Fitting an antibody to the helices of a DNA-packaging protein

How do you cover a greasy surface without stranding the charges around it? That is the problem posed by this mostly helical site on a DNA-packaging protein from Eubacteriales, where leucines and methionine lie beside polar and charged side chains. Our binder is an antibody Fv. Every structure and binding change here is computed from modelled interfaces, and none is measured.

Target sequence: MSQVEDIRRALRISNDSLDDEIRDTIDAAVLDLRTAGAGRGDVDALTRMAVKLYARWQFDYRGKGEQYRQAYESLKAALSLCPEYREDDGDG

Starting antibody: VH: EVQLVESGGGLVKPGGSLRLSCAASGFTFSSYWMSWVRQTPEKRLEWVATISSDGSEKYFPDSVQGRFTISRDNAKNSLYLQMNSLRAEDTAVYYCARNIDLKVFNYFDSWGQGTTVTVSS VL: DIVMTQTPLSLSVTPGQPASISCKSSQSDDPLLLVLGINWYLQKPGQSPQLLIYLGALRFSGVPDRFSGSGSGTDFTLKISRVEAEDVGVYYCLQGLLIPFTFGGGTKVEIK

Here is the predicted structure of the unmutated complex.
Amino acid sequence: MSQVEDIRRALRISNDSLDDEIRDTIDAAVLDLRTAGAGRGDVDALTRMAVKLYARWQFDYRGKGEQYRQAYESLKAALSLCPEYREDDGDG
Amino acid sequence: EVQLVESGGGLVKPGGSLRLSCAASGFTFSSYWMSWVRQTPEKRLEWVATISSDGSEKYFPDSVQGRFTISRDNAKNSLYLQMNSLRAEDTAVYYCARNIDLKVFNYFDSWGQGTTVTVSS
Amino acid sequence: DIVMTQTPLSLSVTPGQPASISCKSSQSDDPLLLVLGINWYLQKPGQSPQLLIYLGALRFSGVPDRFSGSGSGTDFTLKISRVEAEDVGVYYCLQGLLIPFTFGGGTKVEIK
Repeated sequence: MSQVEDIRRALRISNDSLDDEIRDTIDAAVLDLRTAGAGRGDVDALTRMAVKLYARWQFDYRGKGEQYRQAYESLKAALSLCPEYREDDGDG
Repeated sequence: EVQLVESGGGLVKPGGSLRLSCAASGFTFSSYWMSWVRQTPEKRLEWVATISSDGSEKYFPDSVQGRFTISRDNAKNSLYLQMNSLRAEDTAVYYCARNIDLKVFNYFDSWGQGTTVTVSS
Repeated sequence: DIVMTQTPLSLSVTPGQPASISCKSSQSDDPLLLVLGINWYLQKPGQSPQLLIYLGALRFSGVPDRFSGSGSGTDFTLKISRVEAEDVGVYYCLQGLLIPFTFGGGTKVEIK
């Protein structure tokens, strides 16, 4: 299952008409996690949950976008402090 | 290192009152939410109260709402639990805990050693 | 209120063997958020509880990598890949998402 299909399911979207926007949203979430220094966990369950929170925030899922924003920011902050998820400042 | 030391436990009759204290050290107390969690004789853990870092928000379960008051003194690095109208079911070991509030998610990353409250005729 | 039900009530484990502890919530309006609100605690004999896992799956500082947490929907699991003598005690799950915060009933782990 593609990550786009996974996020479409998480948003309860029943067709592929928004797949380009979903793909852009996934890319934005991944970039935001990397920028915060939390990019190392790119395929693990917590990183996938972070992308789902980000998407629910951006799409205002069930009108609760602010709650998902706060949850996303909380998870991102925690991951950025966890050695297993931190990217080193290799190019900085 | 984070240290939390509870005091003020003891034996009290039903309907009585007791005030618990928690002395905190090893961290910036005023930056953290704090909680009380109790452990019954049956070893069940029950959340009892939470107070925000500046003391402006206070939360309780229904079982103690109206009977217990939580407070803090950030200048003294101290947390308090005032327990009134005590009942036998309030018998427990009371733990002071540092509550991490990540806006949405809460957990207790540091616990004291506990102080025992016994409510008995 | 969310009721957290732990199973089993007790485990007796041969050293070096895996252990698995289940925690189930009575409800979840938002399974994704609830999973991230799950914590796991260990209370060793004669000690206060200590945090093992938070945000559903993050190990707290100093916790060995043999401990892992997972979950989806209303079902949450703590696994110990190879139980050691120091892992003896009572394990509790906690949901820290919705007030009132509620603990599971505990699972006692012993060495055979």

Binder residues are marked HC (heavy chain) or LC (light chain) and numbered sequentially along each chain. Unmarked residues belong to the target. Each variant is made from, and compared with, the best design so far.

1. Q: LC Asp30 forms a salt bridge with Arg56 and both hydrogen-bonds to and rests against Tyr68, while framework LC Tyr54 grazes Ala78. Is LC p.Asp30Glu/p.Tyr54Glu expected to increase affinity? A: No; a large decrease is expected, and the model cannot place the antibody reliably. The longer acid may misalign the salt bridge, or a charge near Ala78 may be costly. The starting design stays.

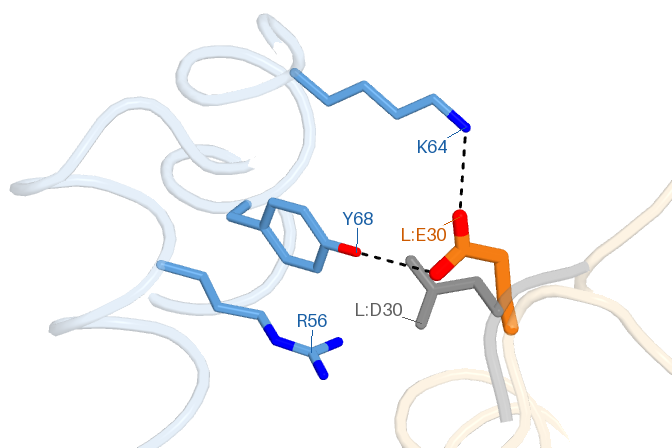
LC p.Asp30Glu near Arg56, Lys64 and Tyr68, with the old side chain in gray, the new one in orange and target residues in blue. In every panel, a dashed line is a polar contact in that particular model; the description keeps to bonds found in a majority of the models.

2. Q: HC Lys103 brushes Gln70 and Ser74, LC Leu32 nestles among Met49, Lys52, Leu53 and Arg56, and LC Ala57 meets Leu46. How would you describe the impact of HC p.Lys103Tyr with LC p.Leu32Tyr/p.Ala57Trp? A: Strongly negative, the model predicts, with no dependable binding arrangement. Aromatic rings may be too bulky here, especially in the enclosed LC Leu32 site, though any of the three could be responsible.

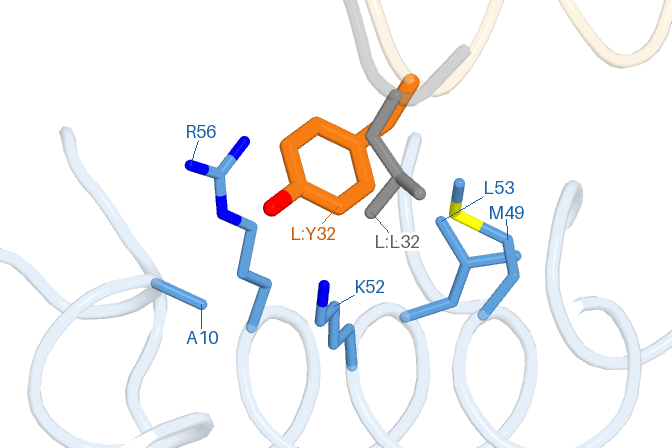
LC p.Leu32Tyr among Met49, Lys52, Leu53 and Arg56.

3. Q: LC Leu36 lies against Met49, Leu53 and Leu75, and LC Arg59 pairs with Glu84. Does LC p.Leu36Val/p.Arg59Lys make the association less stable? A: Yes, it is predicted to become less stable. LC Lys59 keeps the salt bridge, but LC Val36 reaches only Met49. The likelier cause is that valine, one carbon shorter, leaves hydrophobic surface uncovered.

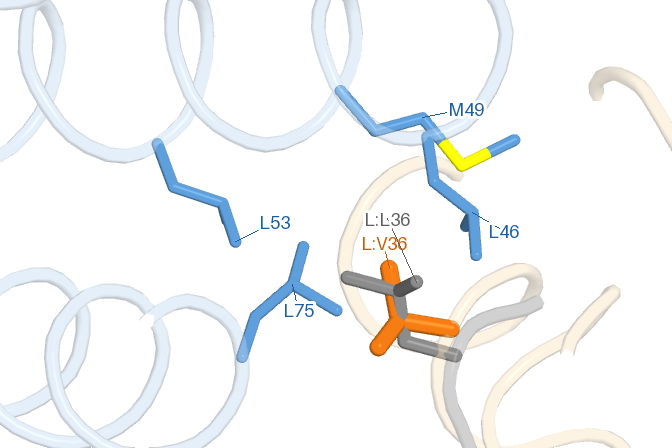
LC p.Leu36Val beside Met49, Leu53 and Leu75.

4. Q: In CDR-H3, HC Leu102 makes a backbone hydrogen bond to Ser74, and HC Val104 rests on Gln70 and Ala71. Is HC p.Leu102Ser/p.Val104Thr likely to make the binder stickier? A: No, predicted binding is about unchanged. HC Ser102 loses steady contact and HC Thr104 keeps only Ala71, while LC Leu55 settles against Leu75. That gain may offset the losses, but neither mutation is kept.

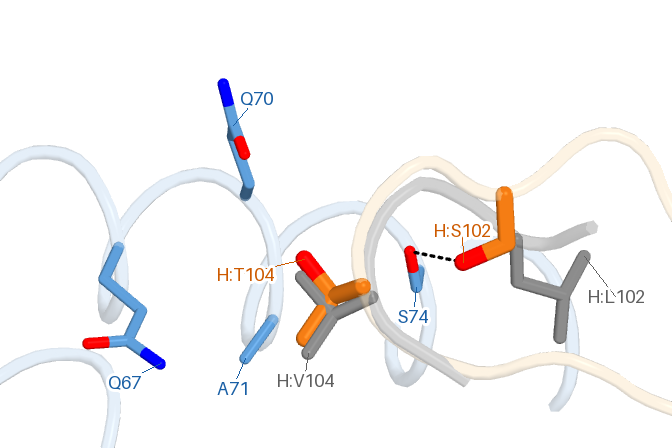
HC p.Leu102Ser/p.Val104Thr near Gln70, Ala71 and Ser74.

5. Q: HC Trp33, LC Gly56 and LC Phe60 make no lasting contact with the target. Up, down or flat: how does HC p.Trp33Tyr with LC p.Gly56Leu/p.Phe60Ala affect binding? A: Up, in the prediction. LC Leu56 now reaches Met49, while the other two positions remain out of contact. Extra hydrophobic burial is a plausible reason, although it is not tested alone. All three mutations carry forward.

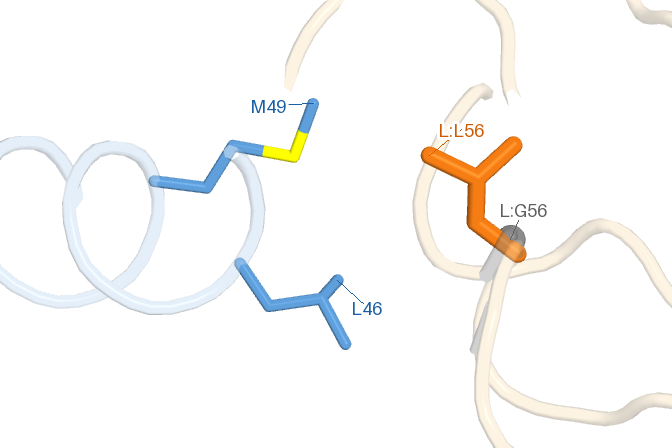
LC p.Gly56Leu next to Leu46 and Met49.

6. Q: HC Val104 touches Gln70 and Ala71, LC Val35 touches Met49, and LC Tyr54 skims Ala78. Is HC p.Val104Trp with LC p.Val35Ala/p.Tyr54Ile expected to increase affinity? A: No; little change is expected. HC Trp104 adds contact with Gln67 and a hydrogen bond to Gln70, but LC Ala35 hardly reaches Met49 and LC Ile54 has no steady partner. Gains and losses may cancel, and the best design so far stands.

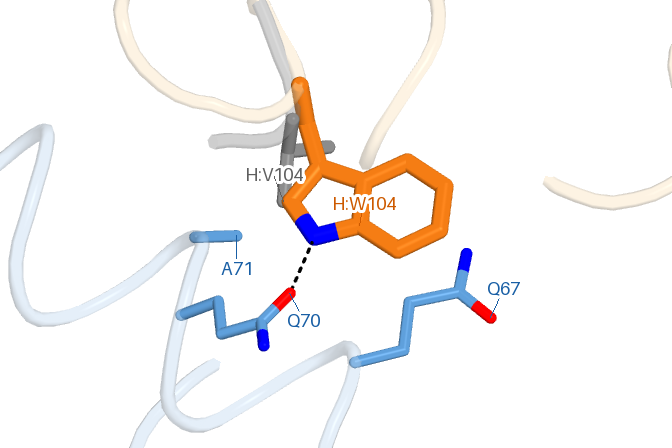
HC p.Val104Trp alongside Gln67, Gln70 and Ala71.

7. Q: LC Asp30 engages Arg56 and Tyr68, and LC Leu56 covers Met49. What is the impact of LC p.Asp30Leu/p.Leu56Ile? A: Very negative, most likely, and the modelled complex becomes uncertain. Leucine is close to aspartate in shape but can form neither the salt bridge nor the side-chain hydrogen bond. That is the obvious suspect, though isoleucine's different branching could also matter.

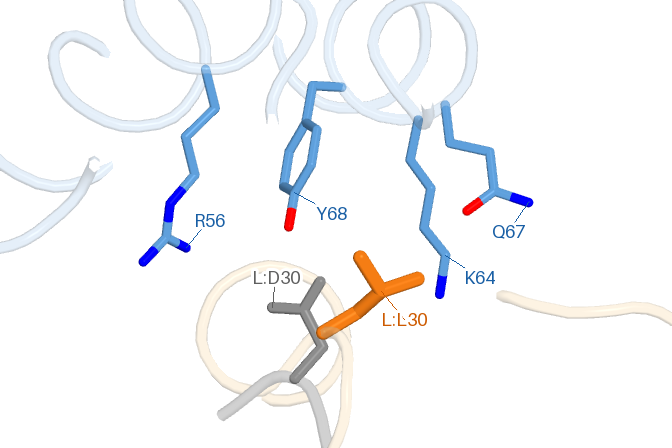
LC p.Asp30Leu near Arg56, Lys64, Gln67 and Tyr68.

8. Q: HC Phe105 leans on Ala71, and LC Leu33 on Gln67 and Tyr68. Does HC p.Phe105Val with LC p.Leu33Glu destabilize the association? A: Yes, it is computed to be far less stable, with no trustworthy structure for the complex. A carboxylate pressed against Tyr68 would probably give up water for little return, and valine may fall short of Ala71.

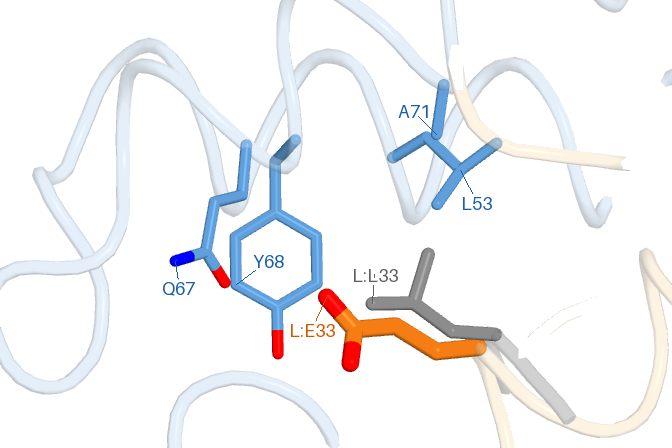
LC p.Leu33Glu near Leu53, Gln67, Tyr68 and Ala71.

9. Q: LC Leu33 sits against Gln67 and Tyr68, while LC Leu55 lightly touches Leu46, Leu75 and Ala78. Is LC p.Leu33Lys/p.Leu55Tyr likely to make the binder stickier? A: No, it is predicted to be much less sticky, and its placement is again unresolved. Together with variant 8, this suggests that LC position 33 dislikes either charge, although a bulky LC Tyr55 could contribute.

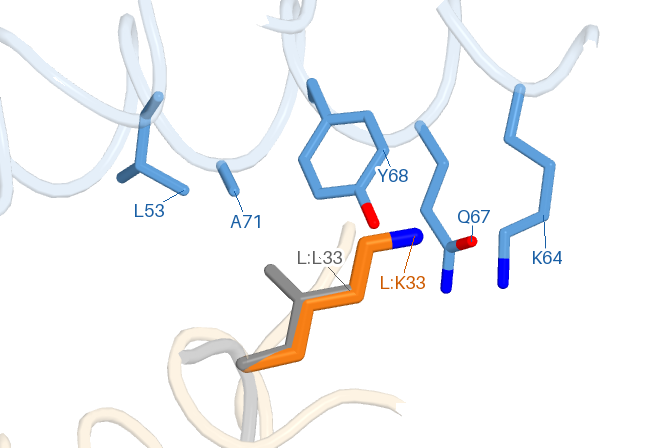
LC p.Leu33Lys, laid onto the earlier design's pose, near Lys64, Gln67 and Tyr68.

10. Q: Neither LC Gly37 in CDR-L1 nor LC Leu98 in CDR-L3 has a steady target partner. Does LC p.Gly37Ser/p.Leu98Glu send binding up, down or leave it flat? A: Up, by the model's estimate. Neither new residue makes steady contact either, so the contacts do not explain the gain. An effect on loop shape is possible. Both mutations join the best design so far.

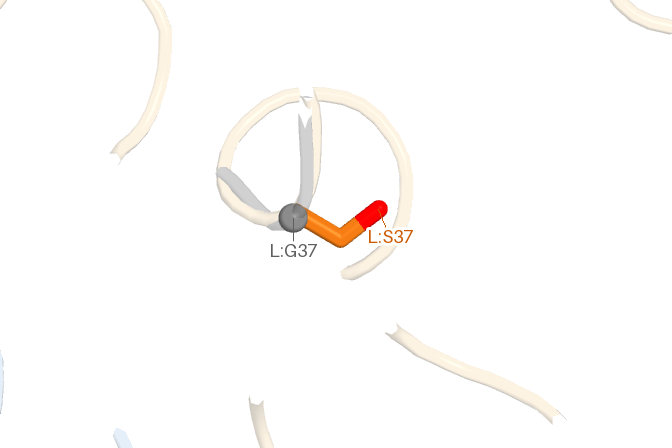
LC p.Gly37Ser, with no target residue close enough to be drawn.

11. Q: HC Lys103 now lies along Gln70, and HC Val104 spans Gln67, Gln70 and Ala71. Is HC p.Lys103Asn/p.Val104Thr expected to increase affinity? A: No; a decrease is expected. HC Asn103 just brushes Ser74, HC Thr104 holds only Ala71, and HC Leu102 stops resting against Ser74. Since the same threonine was tolerated in variant 4, the cost may come from losing the lysine or from loosening the loop as a whole.

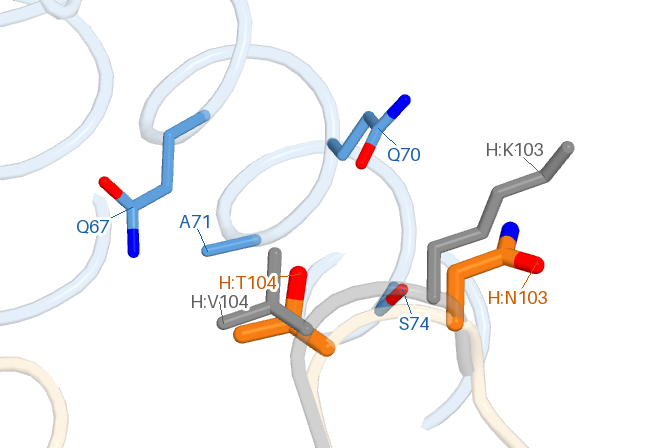
HC p.Lys103Asn/p.Val104Thr facing Gln67, Gln70, Ala71 and Ser74.

12. Q: LC Asp30 holds Arg56 and Tyr68, and LC Val35 meets Met49. How would you describe the impact of LC p.Asp30Tyr/p.Val35Thr? A: Strongly negative in the prediction. LC Thr35 still meets Met49, but LC Tyr30 lies against Gln67, without the salt bridge or the hydrogen bond. Losing those polar interactions probably does most of the damage.

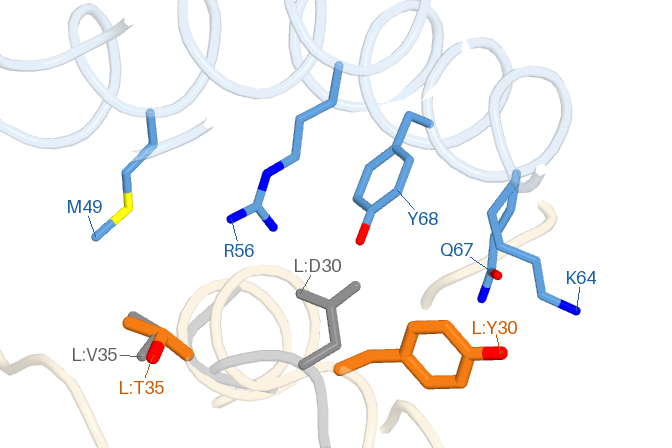
LC p.Asp30Tyr/p.Val35Thr with Met49, Arg56, Gln67 and Tyr68.

13. Q: HC Leu102 rests on Ser74 and bonds to it through the backbone, while LC Leu33 contacts Gln67 and Tyr68. Does HC p.Leu102Lys with LC p.Leu33Val make the association less stable? A: Yes, modelled stability falls. HC Lys102 disengages and LC Val33 keeps only Tyr68. HC Asp101 and HC Phe105 pick up Ser74, but HC Lys103 leaves Gln70 and LC Leu56 loses a contact with Leu46. Because replacing HC Leu102 was tolerated in variant 4, the shortened LC side chain may matter more.

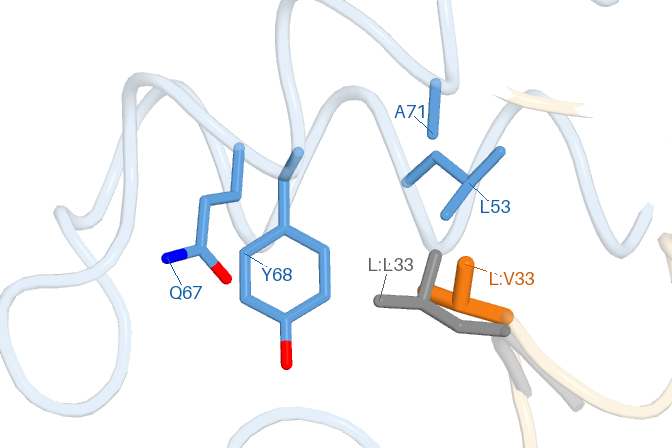
LC p.Leu33Val beside Gln67, Tyr68 and Ala71.

14. Q: HC Val104 touches Gln67, Gln70 and Ala71, and LC Leu58 fits among Leu46, Ala78 and Cys82. Is HC p.Val104Ser with LC p.Leu58Met likely to make the binder stickier? A: No, far less sticky is the prediction. HC Ser104 only skims Gln67 and Ala71. LC Met58 keeps the leucine's partners, though LC Leu56 slips off Leu46. Serine may be too small, and flexible methionine may fit less snugly, but the contacts only partly explain so large a drop.

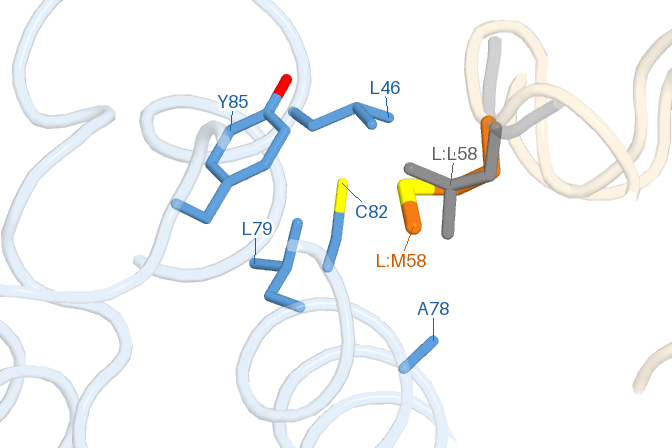
LC p.Leu58Met among Leu46, Ala78, Leu79, Cys82 and Tyr85.

15. Q: HC Phe105 contacts Ala71, and LC Tyr54 grazes Ala78 and Cys82. Up, down or flat for HC p.Phe105Tyr with LC p.Tyr54Phe? A: Down, as computed. HC Tyr105 keeps Ala71, LC Phe54 loses its faint contacts, and LC Asp30 gains a salt bridge to Lys64. These changes offer no clear explanation, although the added hydroxyl on HC Tyr105 might be awkward to bury.

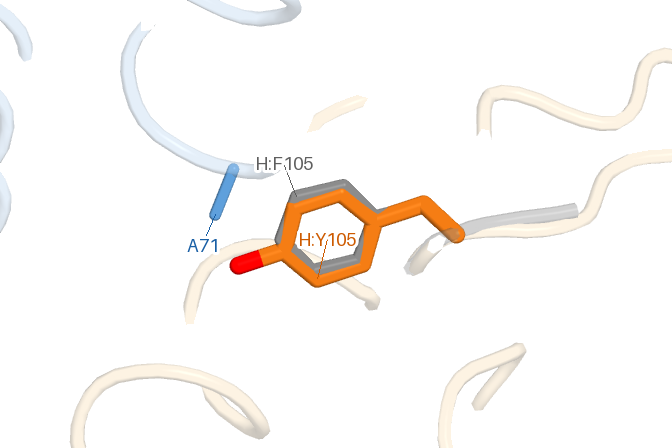
HC p.Phe105Tyr next to Ala71.

16. Q: LC Leu55 brushes Leu46, Leu75 and Ala78, while LC Leu58 sits against Leu46, Ala78 and Cys82. Is LC p.Leu55Met/p.Leu58Arg expected to increase affinity? A: No; a steep decrease is expected. LC Met55 reaches Ser74 and Leu75, and LC Arg58 keeps Leu46 and Cys82 and hydrogen-bonds to the Ala78 backbone, while LC Leu56 loses Leu46. That hydrogen bond probably cannot repay the cost of placing a charge in a greasy patch.

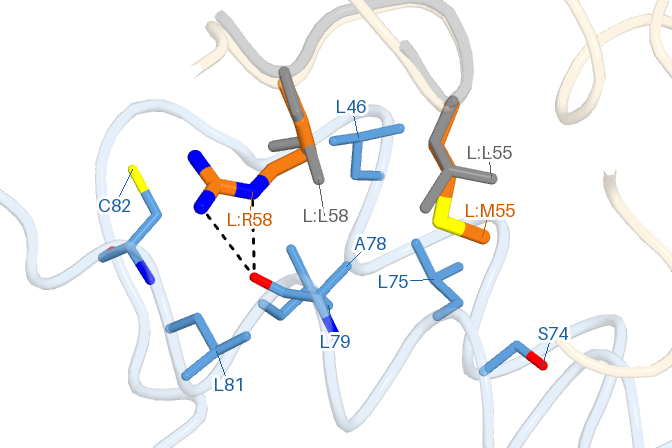
LC p.Leu55Met/p.Leu58Arg near Leu46, Ser74, Leu75, Ala78 and Cys82.

17. Q: LC Pro31 has no steady target contact, and LC Val35 lies against Met49. What is the impact of LC p.Pro31Glu/p.Val35Gln? A: Positive, most likely. LC Gln35 keeps Met49 and LC Glu31 finds no steady partner, so these contacts do not account for the gain. Removing proline might relax CDR-L1, or the added acid might suit the basic residues near that loop. Both mutations carry forward.

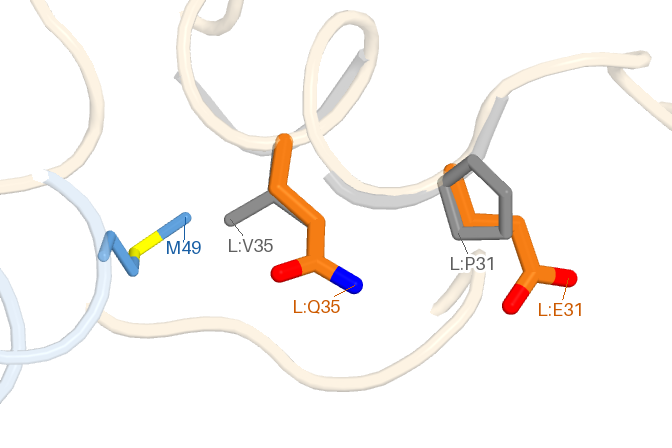
LC p.Pro31Glu/p.Val35Gln with Met49.

18. Q: LC Asp30 still pairs with Arg56 and Tyr68, and LC Leu55 lightly touches Leu46, Leu75 and Ala78. Does LC p.Asp30Glu/p.Leu55Lys make the association less stable? A: Yes, predicted stability drops. LC Glu30 keeps the hydrogen bond to Tyr68 but trades Arg56 for Lys64. LC Lys55 hydrogen-bonds to Ser74 and lies along it, Leu75 and Ala78. Meanwhile HC Phe105 gains Ser74, HC Leu102 loses it, and HC Val104 loses Gln67. The new interactions seem to displace better ones.

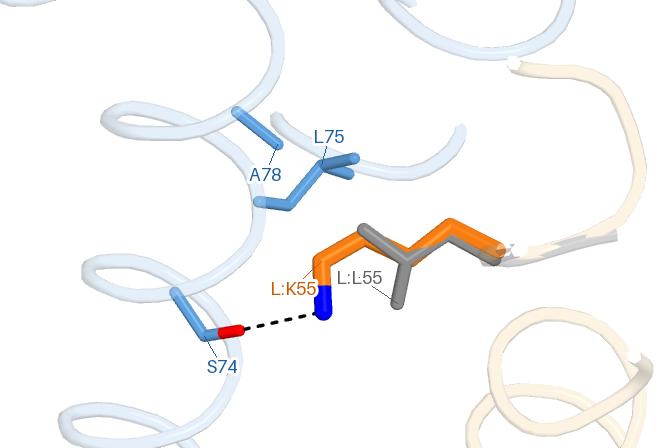
LC p.Leu55Lys against Ser74, Leu75 and Ala78.

The best design overall is variant 17, which carries HC p.Trp33Tyr and LC p.Pro31Glu/p.Val35Gln/p.Gly37Ser/p.Gly56Leu/p.Phe60Ala/p.Leu98Glu. It is predicted to bind far better than the starting antibody, and its interface is modelled with confidence.

Final sequence: VH: EVQLVESGGGLVKPGGSLRLSCAASGFTFSSYYMSWVRQTPEKRLEWVATISSDGSEKYFPDSVQGRFTISRDNAKNSLYLQMNSLRAEDTAVYYCARNIDLKVFNYFDSWGQGTTVTVSS VL: DIVMTQTPLSLSVTPGQPASISCKSSQSDDELLLQLSINWYLQKPGQSPQLLIYLLALRASGVPDRFSGSGSGTDFTLKISRVEAEDVGVYYCLQGLEIPFTFGGGTKVEIK

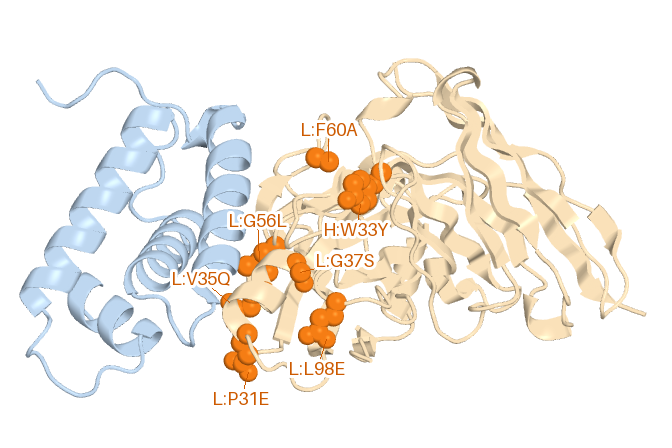
The whole final complex, with the target in pale blue, the binder in pale orange and side chains that differ from the start as orange spheres.

So what does this target want? The predictions favor a hydrophobic core supplied mostly by light-chain leucines. LC Leu32 and LC Leu36 cover Met49 and Leu53, LC Leu33 lies on Gln67 and Tyr68, and LC Leu56 adds to the cover on Met49. LC Ala57 meets Leu46, and LC Leu58 fills the patch formed by Leu46, Ala78, Leu79, Cys82 and Tyr85. LC position 35 can be polar, since glutamine keeps the Met49 contact.

Around that core, they favor precisely placed charges: a short acid at LC Asp30 for Arg56 and Tyr68, and a base at LC Arg59 for Glu84. The final model also has a backbone hydrogen bond from LC Asp29 to Arg62. HC Leu102, Lys103, Val104 and Phe105 line the helix from Gln67 to Ser74, where some substitutions are tolerated but no variant that changes them comes out ahead.

Because mutations always come in groups, the cautions are inferences. The predictions favor avoiding charges at LC positions 33, 55 and 58, shorter side chains at LC 33 and 36, added aromatic bulk at LC 32 and 57, and any replacement of LC Asp30. The predicted gains come from keeping those anchors and changing residues at or beyond the edge of the interface.